Designing a helical minibinder against a Flavobacterium response regulator

A phenylalanine sits on a loop of the target, a response regulator from Flavobacterium, close to a helix that carries a pair of aspartates. The starting binder is a 90-residue protein that meets this surface with three helices.

Target sequence: MQKKILLVDDDKDDRDFFIDAVGAVSDAIAITALESGITLLQDLDNGKIPMPDLIVLDINIPQFDGWMCLSELKKSLLYQHLPVIMYSTSSSLLTADKAKDAGAVCFFSKPFNYKEYKEIIKELYQHLEQGNLDELPKNSKYFF

Starting binder: SKERRIELKMLKKNKKYLKKLYKEVKSSPPSDPEEKEYIIENLEEMLDIIKELIEELESISDSDDSSDEEDEKLQNKYDRLSEIQKRLRQ

Modelled complex:
């Protein structure tokens, strides 16, 4: 069964890195990539994007940042159950604690190399398939 | 190679973000001066390692060939970056 990841990141390079890493790891993952979360709930309501199994959400998005998007998702009775993993190139110490408190499953820093990116995606997919994403920070050196 | 081009793009992008973070930390009044200096020192080391990685990858970027020694040397630097990143998360 194909798993669906929704990626929200305004940076084209970061979207490409993620998509390339997913393609290198598995054919069983479908990705929808958005530049912004502003219309995300509307797009889910209208069926313009498929219902995801996981949302990967960049923190640093102009105008409507990842924290605002996460807050909107967690306020929605329809979508609060969707797992969200936050990611960022900025400081991970404050970000990981804030992500957990805001209702995200976990957090990872954008890696420095492509080999690590593929390892992150492989771990992500394994837990997504098993339905235990909440165990990622317990079993990984990449997720917090 | 495609993978090496991706790696080089990633390193250059990470360098840019770490430089921004370095500037922000230096200009911010932290609650603990020792913690601020600790963060700054680790960021400086990360930037030095990234500079070396970019130089090494650019020196071989037009070739698909890399030796086991070159791969190990690059991996050691990546391992060091990951180690520093982990320390900053504690």
């Amino acid at each position: 069964m194909q798993k669906k990841i929704l990626l929200v990141d305004d940076d084209k390079d970061d979207r490409d890195f993620f998509i390339d890493a997913v393609g290198a790891v598995s054919d069983a993952i479908a990705i929808t990539a958005l530049e912004s979360g502003i219309t995300l709930l509307q797009d889910l309501d209208n069926g313009k994007i498929p219902m995801p199994d996981l949302i990967v959400l960049d923190i640093n998005i102009p105008q409507f940042d990842g924290w605002m998007c996460l807050s909107e998702l967690k306020k929605s009775l329809l979508y609060q159950h969707l797992p969200v993993i936050m990611y960022s190139t900025s400081s991970s110490l404050l970000t990981a604690d804030k992500a957990k408190d805001a209702g995200a499953v976990c957090f990872f820093s954008k890696p420095f190399n492509y080999k690590e990116y593929k390892e992150i995606i492989k771990e992500l997919y394994q837990h997504l398939e098993q339905g235990n994403l909440d165990e990622l920070p317990k079993n990984s050196k990449y997720f917090f | 190679s495609k993978e090496r081009r991706i790696e080089l793009k990633m390193l250059k992008k990470n360098k840019k973000y770490l430089k921004k973070l370095y500037k922000e930390v230096k200009s911010s009044p932290p609650s603990d001066p020792e913690e601020k200096e600790y963060i700054i020192e680790n960021l400086e080391e990360m930037l030095d390692i990234i500079k070396e990685l970019i130089e090494e990858l650019e020196s071989i970027s037009d070739s698909d060939d890399s030796s086991d020694e070159e791969d190990e040397k690059l991996q050691n630097k990546y391992d060091r970056l990951s180690e520093i990143q982990k320390r900053l998360r504690q």

Every structure here is a prediction, and every effect on binding is computed from those structures rather than measured. Each design is made from the running best, initially the starting binder, and compared with it. Substitutions are always in the binder.

Design 1. What does M10V/L11W/K13N do to the first helix? M10 lies against target F17, P111, N113, Y114 and Y117, L11 grazes the loop phenylalanine, F112, and K13 forms a salt bridge with target D11. Result: The design is predicted to bind worse and is set aside. The model cannot place it reliably, so its new contacts are unknown. Losing the lysine's charge or shortening the methionine could matter, as could the bulky tryptophan.

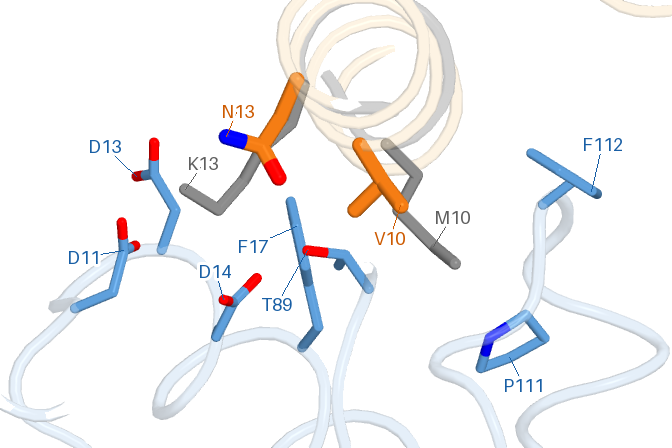
M10V and K13N near target D11, D13, F17 and F112, with the variant laid onto the earlier pose, old side chains in gray, new ones in orange and target residues in blue. The close-ups each come from a single predicted structure, whose polar contacts are dashed; the text counts only contacts that most of the models share.

Design 2. How does the second helix respond to I50R? I50 rests against target F112. Result: By the model, this design is far less likely to bind, and I50 stays. No dependable pose emerges. A plausible reading is that a charged group is costly in the nonpolar surroundings of the ring.

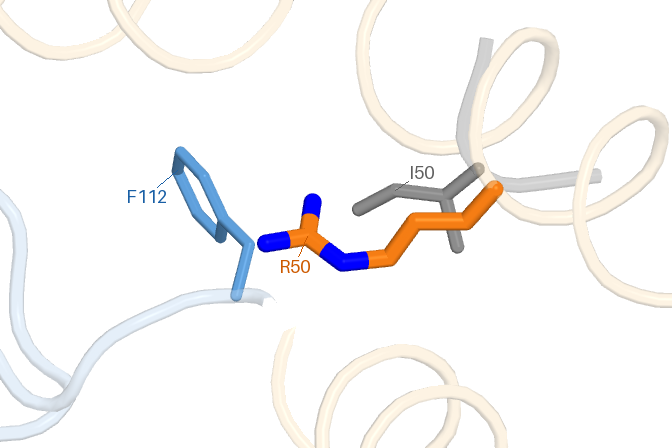
I50R beside target F112.

Design 3. What follows from N14R in the first helix? N14 hydrogen-bonds to the backbone of target P111 and touches F112. Result: Binding is predicted to be better, and this becomes the running best. R14 keeps both contacts, reaches target K110 and forms a salt bridge with target D14. Arginine probably suits the spot because its long stem can lie along the ring while its charged tip meets the acid. Elsewhere, binder L21 leaves target S91, and binder R89 loses its hydrogen bond to target S109.

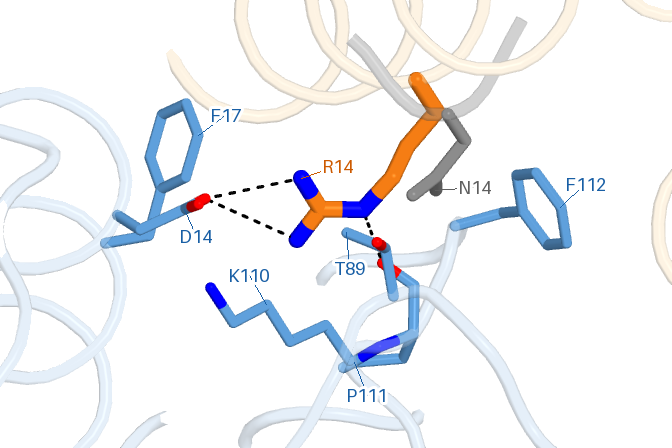
N14R with target D14, K110, P111 and F112.

Design 4. What happens with E3A, near the start of the first helix? E3 leans on target Y114 and pairs with the charge of target K118. Result: The model makes this design less likely to bind, so E3 is kept. A3 still touches Y114, but the salt bridge is gone, which suggests that the glutamate's charge is what counts.

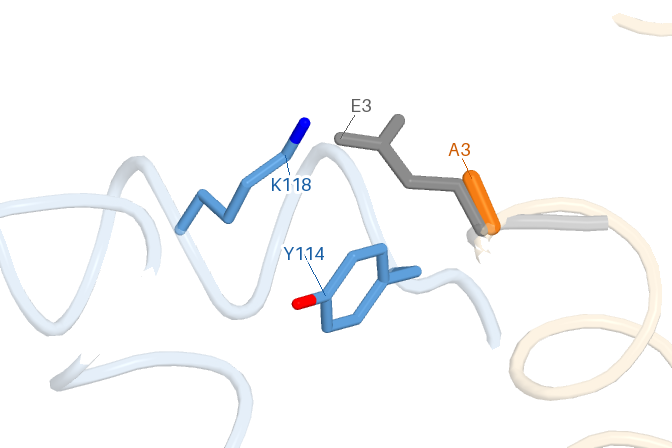
E3A with target Y114 and K118.

Design 5. How does L81I/Q85R play out in the third helix? L81 sits against target F112, while Q85 by now only brushes target T89, S91, S109 and F112. Result: The pair is predicted to bind better, and both substitutions enter the running best. I81 keeps the ring contact. R85 settles against F112, hydrogen-bonds to the backbone of target T89 and K110, and makes a backbone hydrogen bond with target S91. Binder M10 shifts from target P111 to F112, while binder M46 loses F112 and R14 loses target K110. The arginine's polar contacts are an appealing explanation, but neither substitution is tested alone.

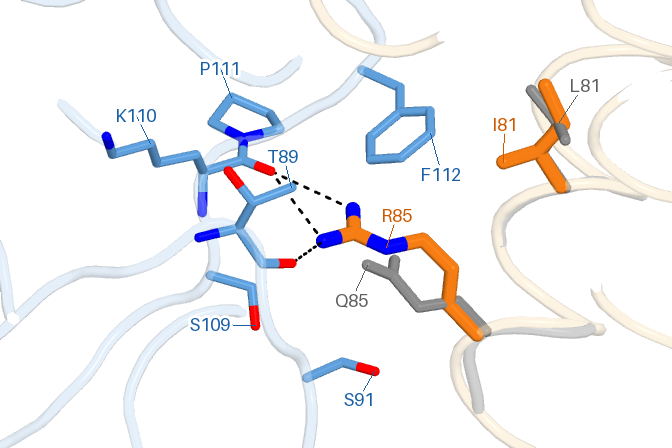
L81I and Q85R with target T89, S91, K110 and F112.

Design 6. What comes of M10I/Y78F/R89A? M10, in the first helix, touches target F17, F112, N113, Y114 and Y117. In the third, Y78 meets target N113, and R89 lies along target S91, S92, L93 and F144. Result: This design is more likely to bind, by the model, and all three substitutions carry forward. I10 and F78 keep their predecessors' partners, while A89 touches S91 and forms a backbone-to-backbone hydrogen bond with L93. Binder E7 now reaches target N113 and the Y114 backbone, and R14 hydrogen-bonds to target Y117, although R85 lets go of the target T89 backbone. The smaller side chains may let the helices seat more closely, but the credit cannot be divided.

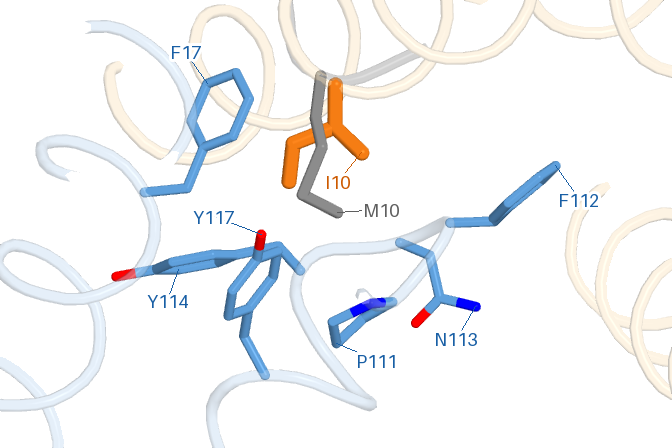
M10I among target F17, F112, N113, Y114 and Y117.

Design 7. What is the effect of R85Y/A89T on the third helix? R85 touches target F112, hydrogen-bonds to the K110 backbone and now also forms a salt bridge with E116. A89 meets target S91 and the L93 backbone. Result: Predicted binding is worse, and the running best stands. Y85 stays on F112 and bonds to the target T89 backbone, and binder M46 regains F112. However, the links to K110 and E116 vanish, and T89 of the binder keeps only S91. Either the lost charge pair or the lost L93 bond could be responsible.

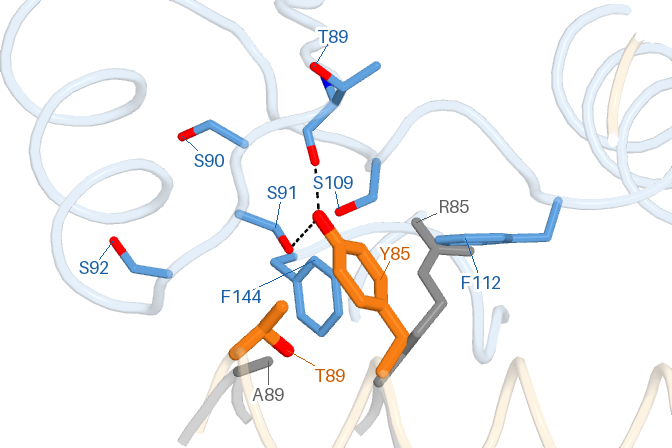
R85Y and A89T with target T89, S91 and F112.

Design 8. Where does K13Y/Y17W/F78Q lead? Binder K13 forms salt bridges with target D11 and D13 and touches F17, binder Y17 rests on target T89, and F78 meets target N113. Result: The design is predicted to bind far worse and is dropped. The model finds no trustworthy arrangement for the complex. An aromatic ring cannot replace a positive charge beside the aspartates, which may be part of the cause, though the other substitutions could also contribute.

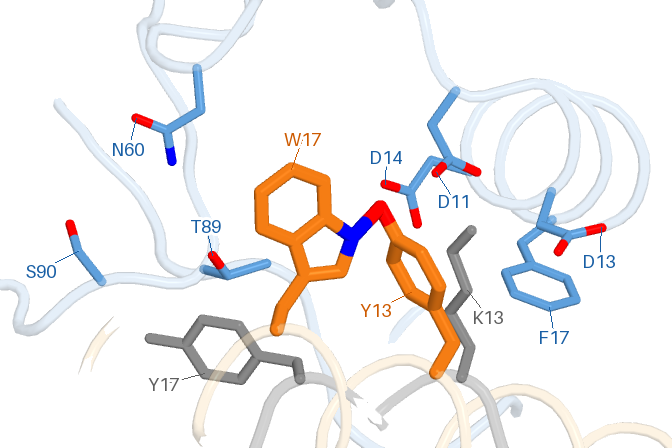
K13Y and Y17W near target D11, D13, F17 and T89.

Design 9. What about I50A in the second helix? I50 still lies against target F112. Result: Predicted binding is about the same, and the running best keeps I50. A50 has no lasting contact with the target, while R85 regains its bond to the target T89 backbone. The isoleucine's contact therefore seems dispensable, and the trouble with I50R probably comes from adding arginine rather than from removing isoleucine.

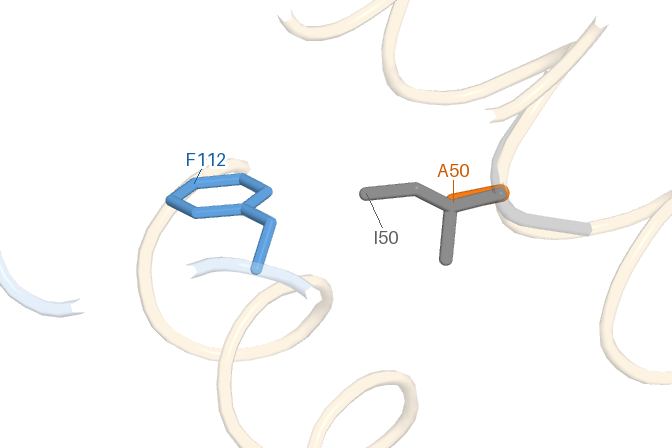
I50A beside target F112.

Design 10. How does the first helix take E7S/I10L/Y17L? E7 touches target N113 and hydrogen-bonds to the Y114 backbone. I10 sits among target F17, F112, N113, Y114 and Y117, and binder Y17 rests on target T89. Result: The model rates it far less likely to bind, and none of it is kept. S7 and L17 preserve the old contacts, but L10 misses Y114. The binder also loses the bonds from R14 to target Y117 and from A89 to target L93, while gaining some contacts, including a salt bridge from K2 to target D20. Leucine's different branching may shift the helix, but the contacts do not fully explain so large a drop.

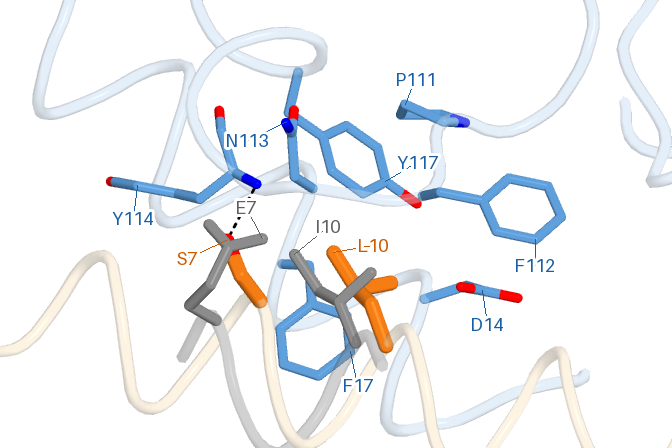
I10L and E7S with target F17, F112, N113, Y114 and Y117.

Design 11. What does R14I change? R14, in the first helix, pairs with target D14, hydrogen-bonds to Y117 and the P111 backbone, and lies against F112. Result: It is predicted to bind worse, so the arginine remains. I14 keeps only the ring contact. Binder K13 also loses its salt bridge to target D13, I50 leaves F112, and A89 leaves target S91. Taken with N14R, this suggests that the position needs a long, charged hydrogen-bond donor, since both asparagine and isoleucine touch the ring yet fare worse.

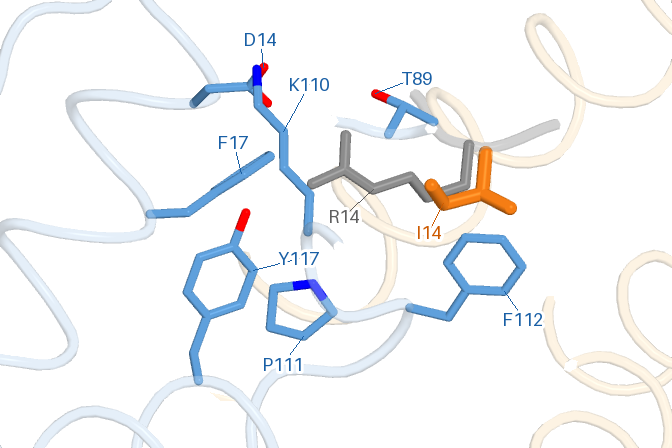
R14I with target D14, P111, F112 and Y117.

Design 12. How does I6L/K13Q/Y17D fare in the first helix? I6 touches target D20 and Y114, K13 pairs with target D11 and D13, and Y17 rests on target T89. Result: Binding is far less likely, by the model, and the running best is unchanged. L6 keeps only Y114. Q13 hydrogen-bonds to D11 and touches target F17, but makes no salt bridge. D17 still meets T89, yet brings its negative charge close to target D14. Removing a positive charge and adding a negative one beside an acidic patch is the likely problem, though the individual shares are unknown.

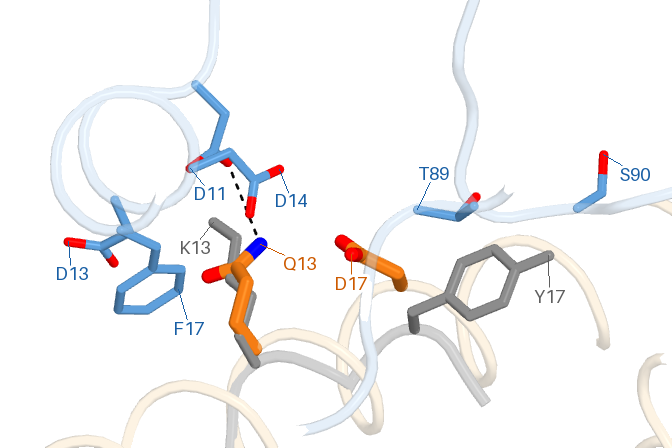
K13Q and Y17D near target D11, D13, D14 and T89.

Design 13. What difference does I50M make in the second helix? I50's partner is again target F112. Result: The model sees essentially no change in binding, and I50 is retained. M50 only skims the ring, and binder I81 loses contact with it. Like alanine, methionine is uncharged and nonpolar, which may be all this position requires.

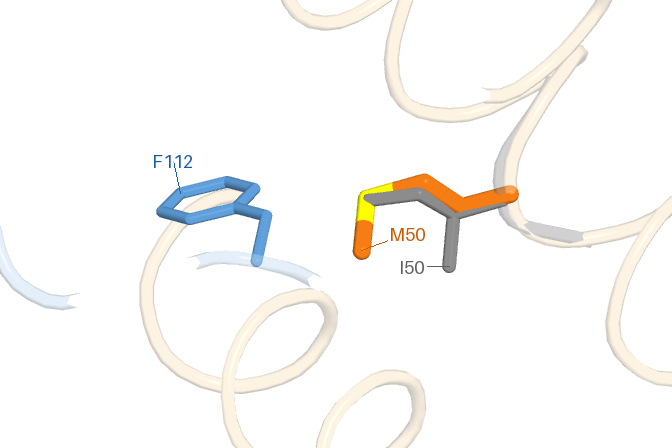
I50M beside target F112.

Design 14. What happens when E7D shortens an acidic side chain in the first helix? E7 touches target N113 and hydrogen-bonds to the Y114 backbone. Result: This design is predicted to bind better and takes over as the running best. D7 makes the same contacts. Binder M46 returns to target F112, while K13 leaves target F17 and S82 loses a hydrogen bond to target E116. A shorter side chain may hold the backbone bond with less loss of freedom, but the contacts alone do not account for the gain.

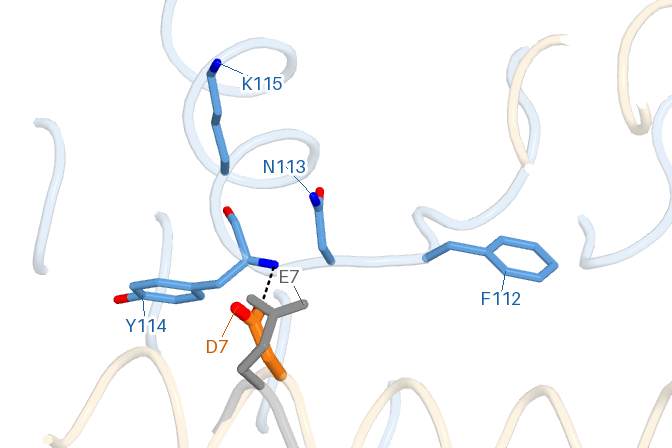
E7D with target N113 and Y114.

Design 15. What does E3S/I50Y/Q75D do, with one substitution in each helix? E3 contacts target Y114 and K118, I50 lies on target F112, and Q75 grazes target K115. Result: By the model it is less likely to bind, and it goes no further. S3 has no salt bridge and scarcely meets Y114, Y50 only brushes F112, and D75 finds no stable partner. Binder F78 gains F112, but L18 and M46 lose it. The missing bridge to K118 echoes E3A, although the other substitutions may share the blame.

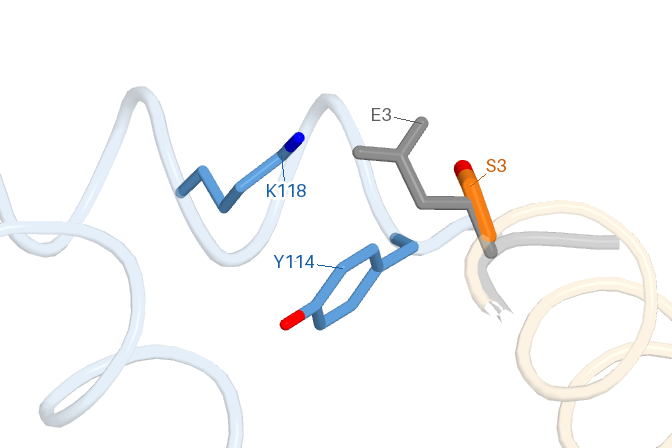
E3S with target Y114 and K118.

Design 16. How does K2R affect the tip of the first helix? K2 forms a salt bridge with target D20. Result: Predicted binding holds roughly level, and K2 stays. R2 makes the same bridge, while R85 loses its backbone hydrogen bond with target S91. Either positive side chain appears to serve.

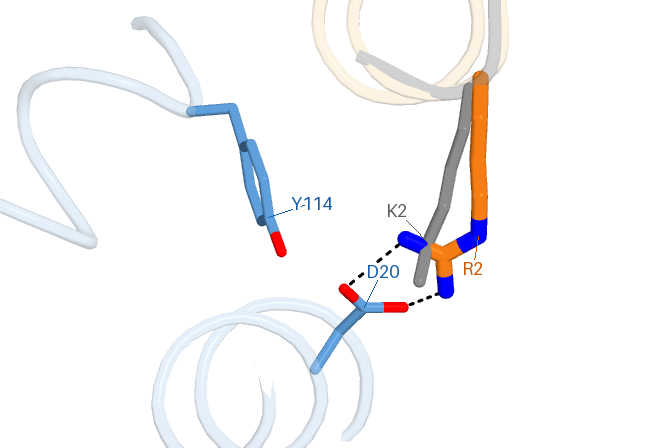
K2R with target D20 and Y114.

The overall best is design 14, which carries E7D/M10I/N14R/Y78F/L81I/Q85R/R89A. It is predicted to bind far better than the starting binder, and the model is confident about its interface.

Final binder: SKERRIDLKILKKRKKYLKKLYKEVKSSPPSDPEEKEYIIENLEEMLDIIKELIEELESISDSDDSSDEEDEKLQNKFDRISEIRKRLAQ

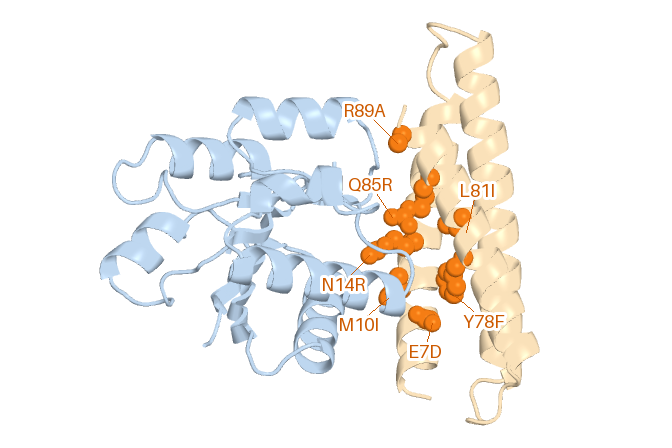
The whole final complex, with the target in pale blue, the binder in pale orange and side chains that differ from the start as orange spheres.

What does this target want from a binder? The predictions favor a nonpolar enclosure around target F112, formed by binder I10, L18, M46, I50 and I81, with polar contacts at its edges. The clearest preferences, from single substitutions, are arginine at binder position 14, reaching target D14, P111 and Y117; glutamate at 3, facing target K118; and aspartate over glutamate at 7, beside the target Y114 backbone.

Grouped substitutions give weaker support for isoleucine at binder position 10 among the target's aromatic rings, lysine at 13 against target D11 and D13, arginine at 85 toward target K110 and E116, and alanine at 89 near target L93. Position 2 accepts lysine or arginine, and position 50 accepts isoleucine, alanine or methionine. The predictions argue against arginine at 50, against removing the charges at 3 and 14 and, less certainly, against neutralizing 13 or 85 or placing an acid at 17, close to the target's aspartates.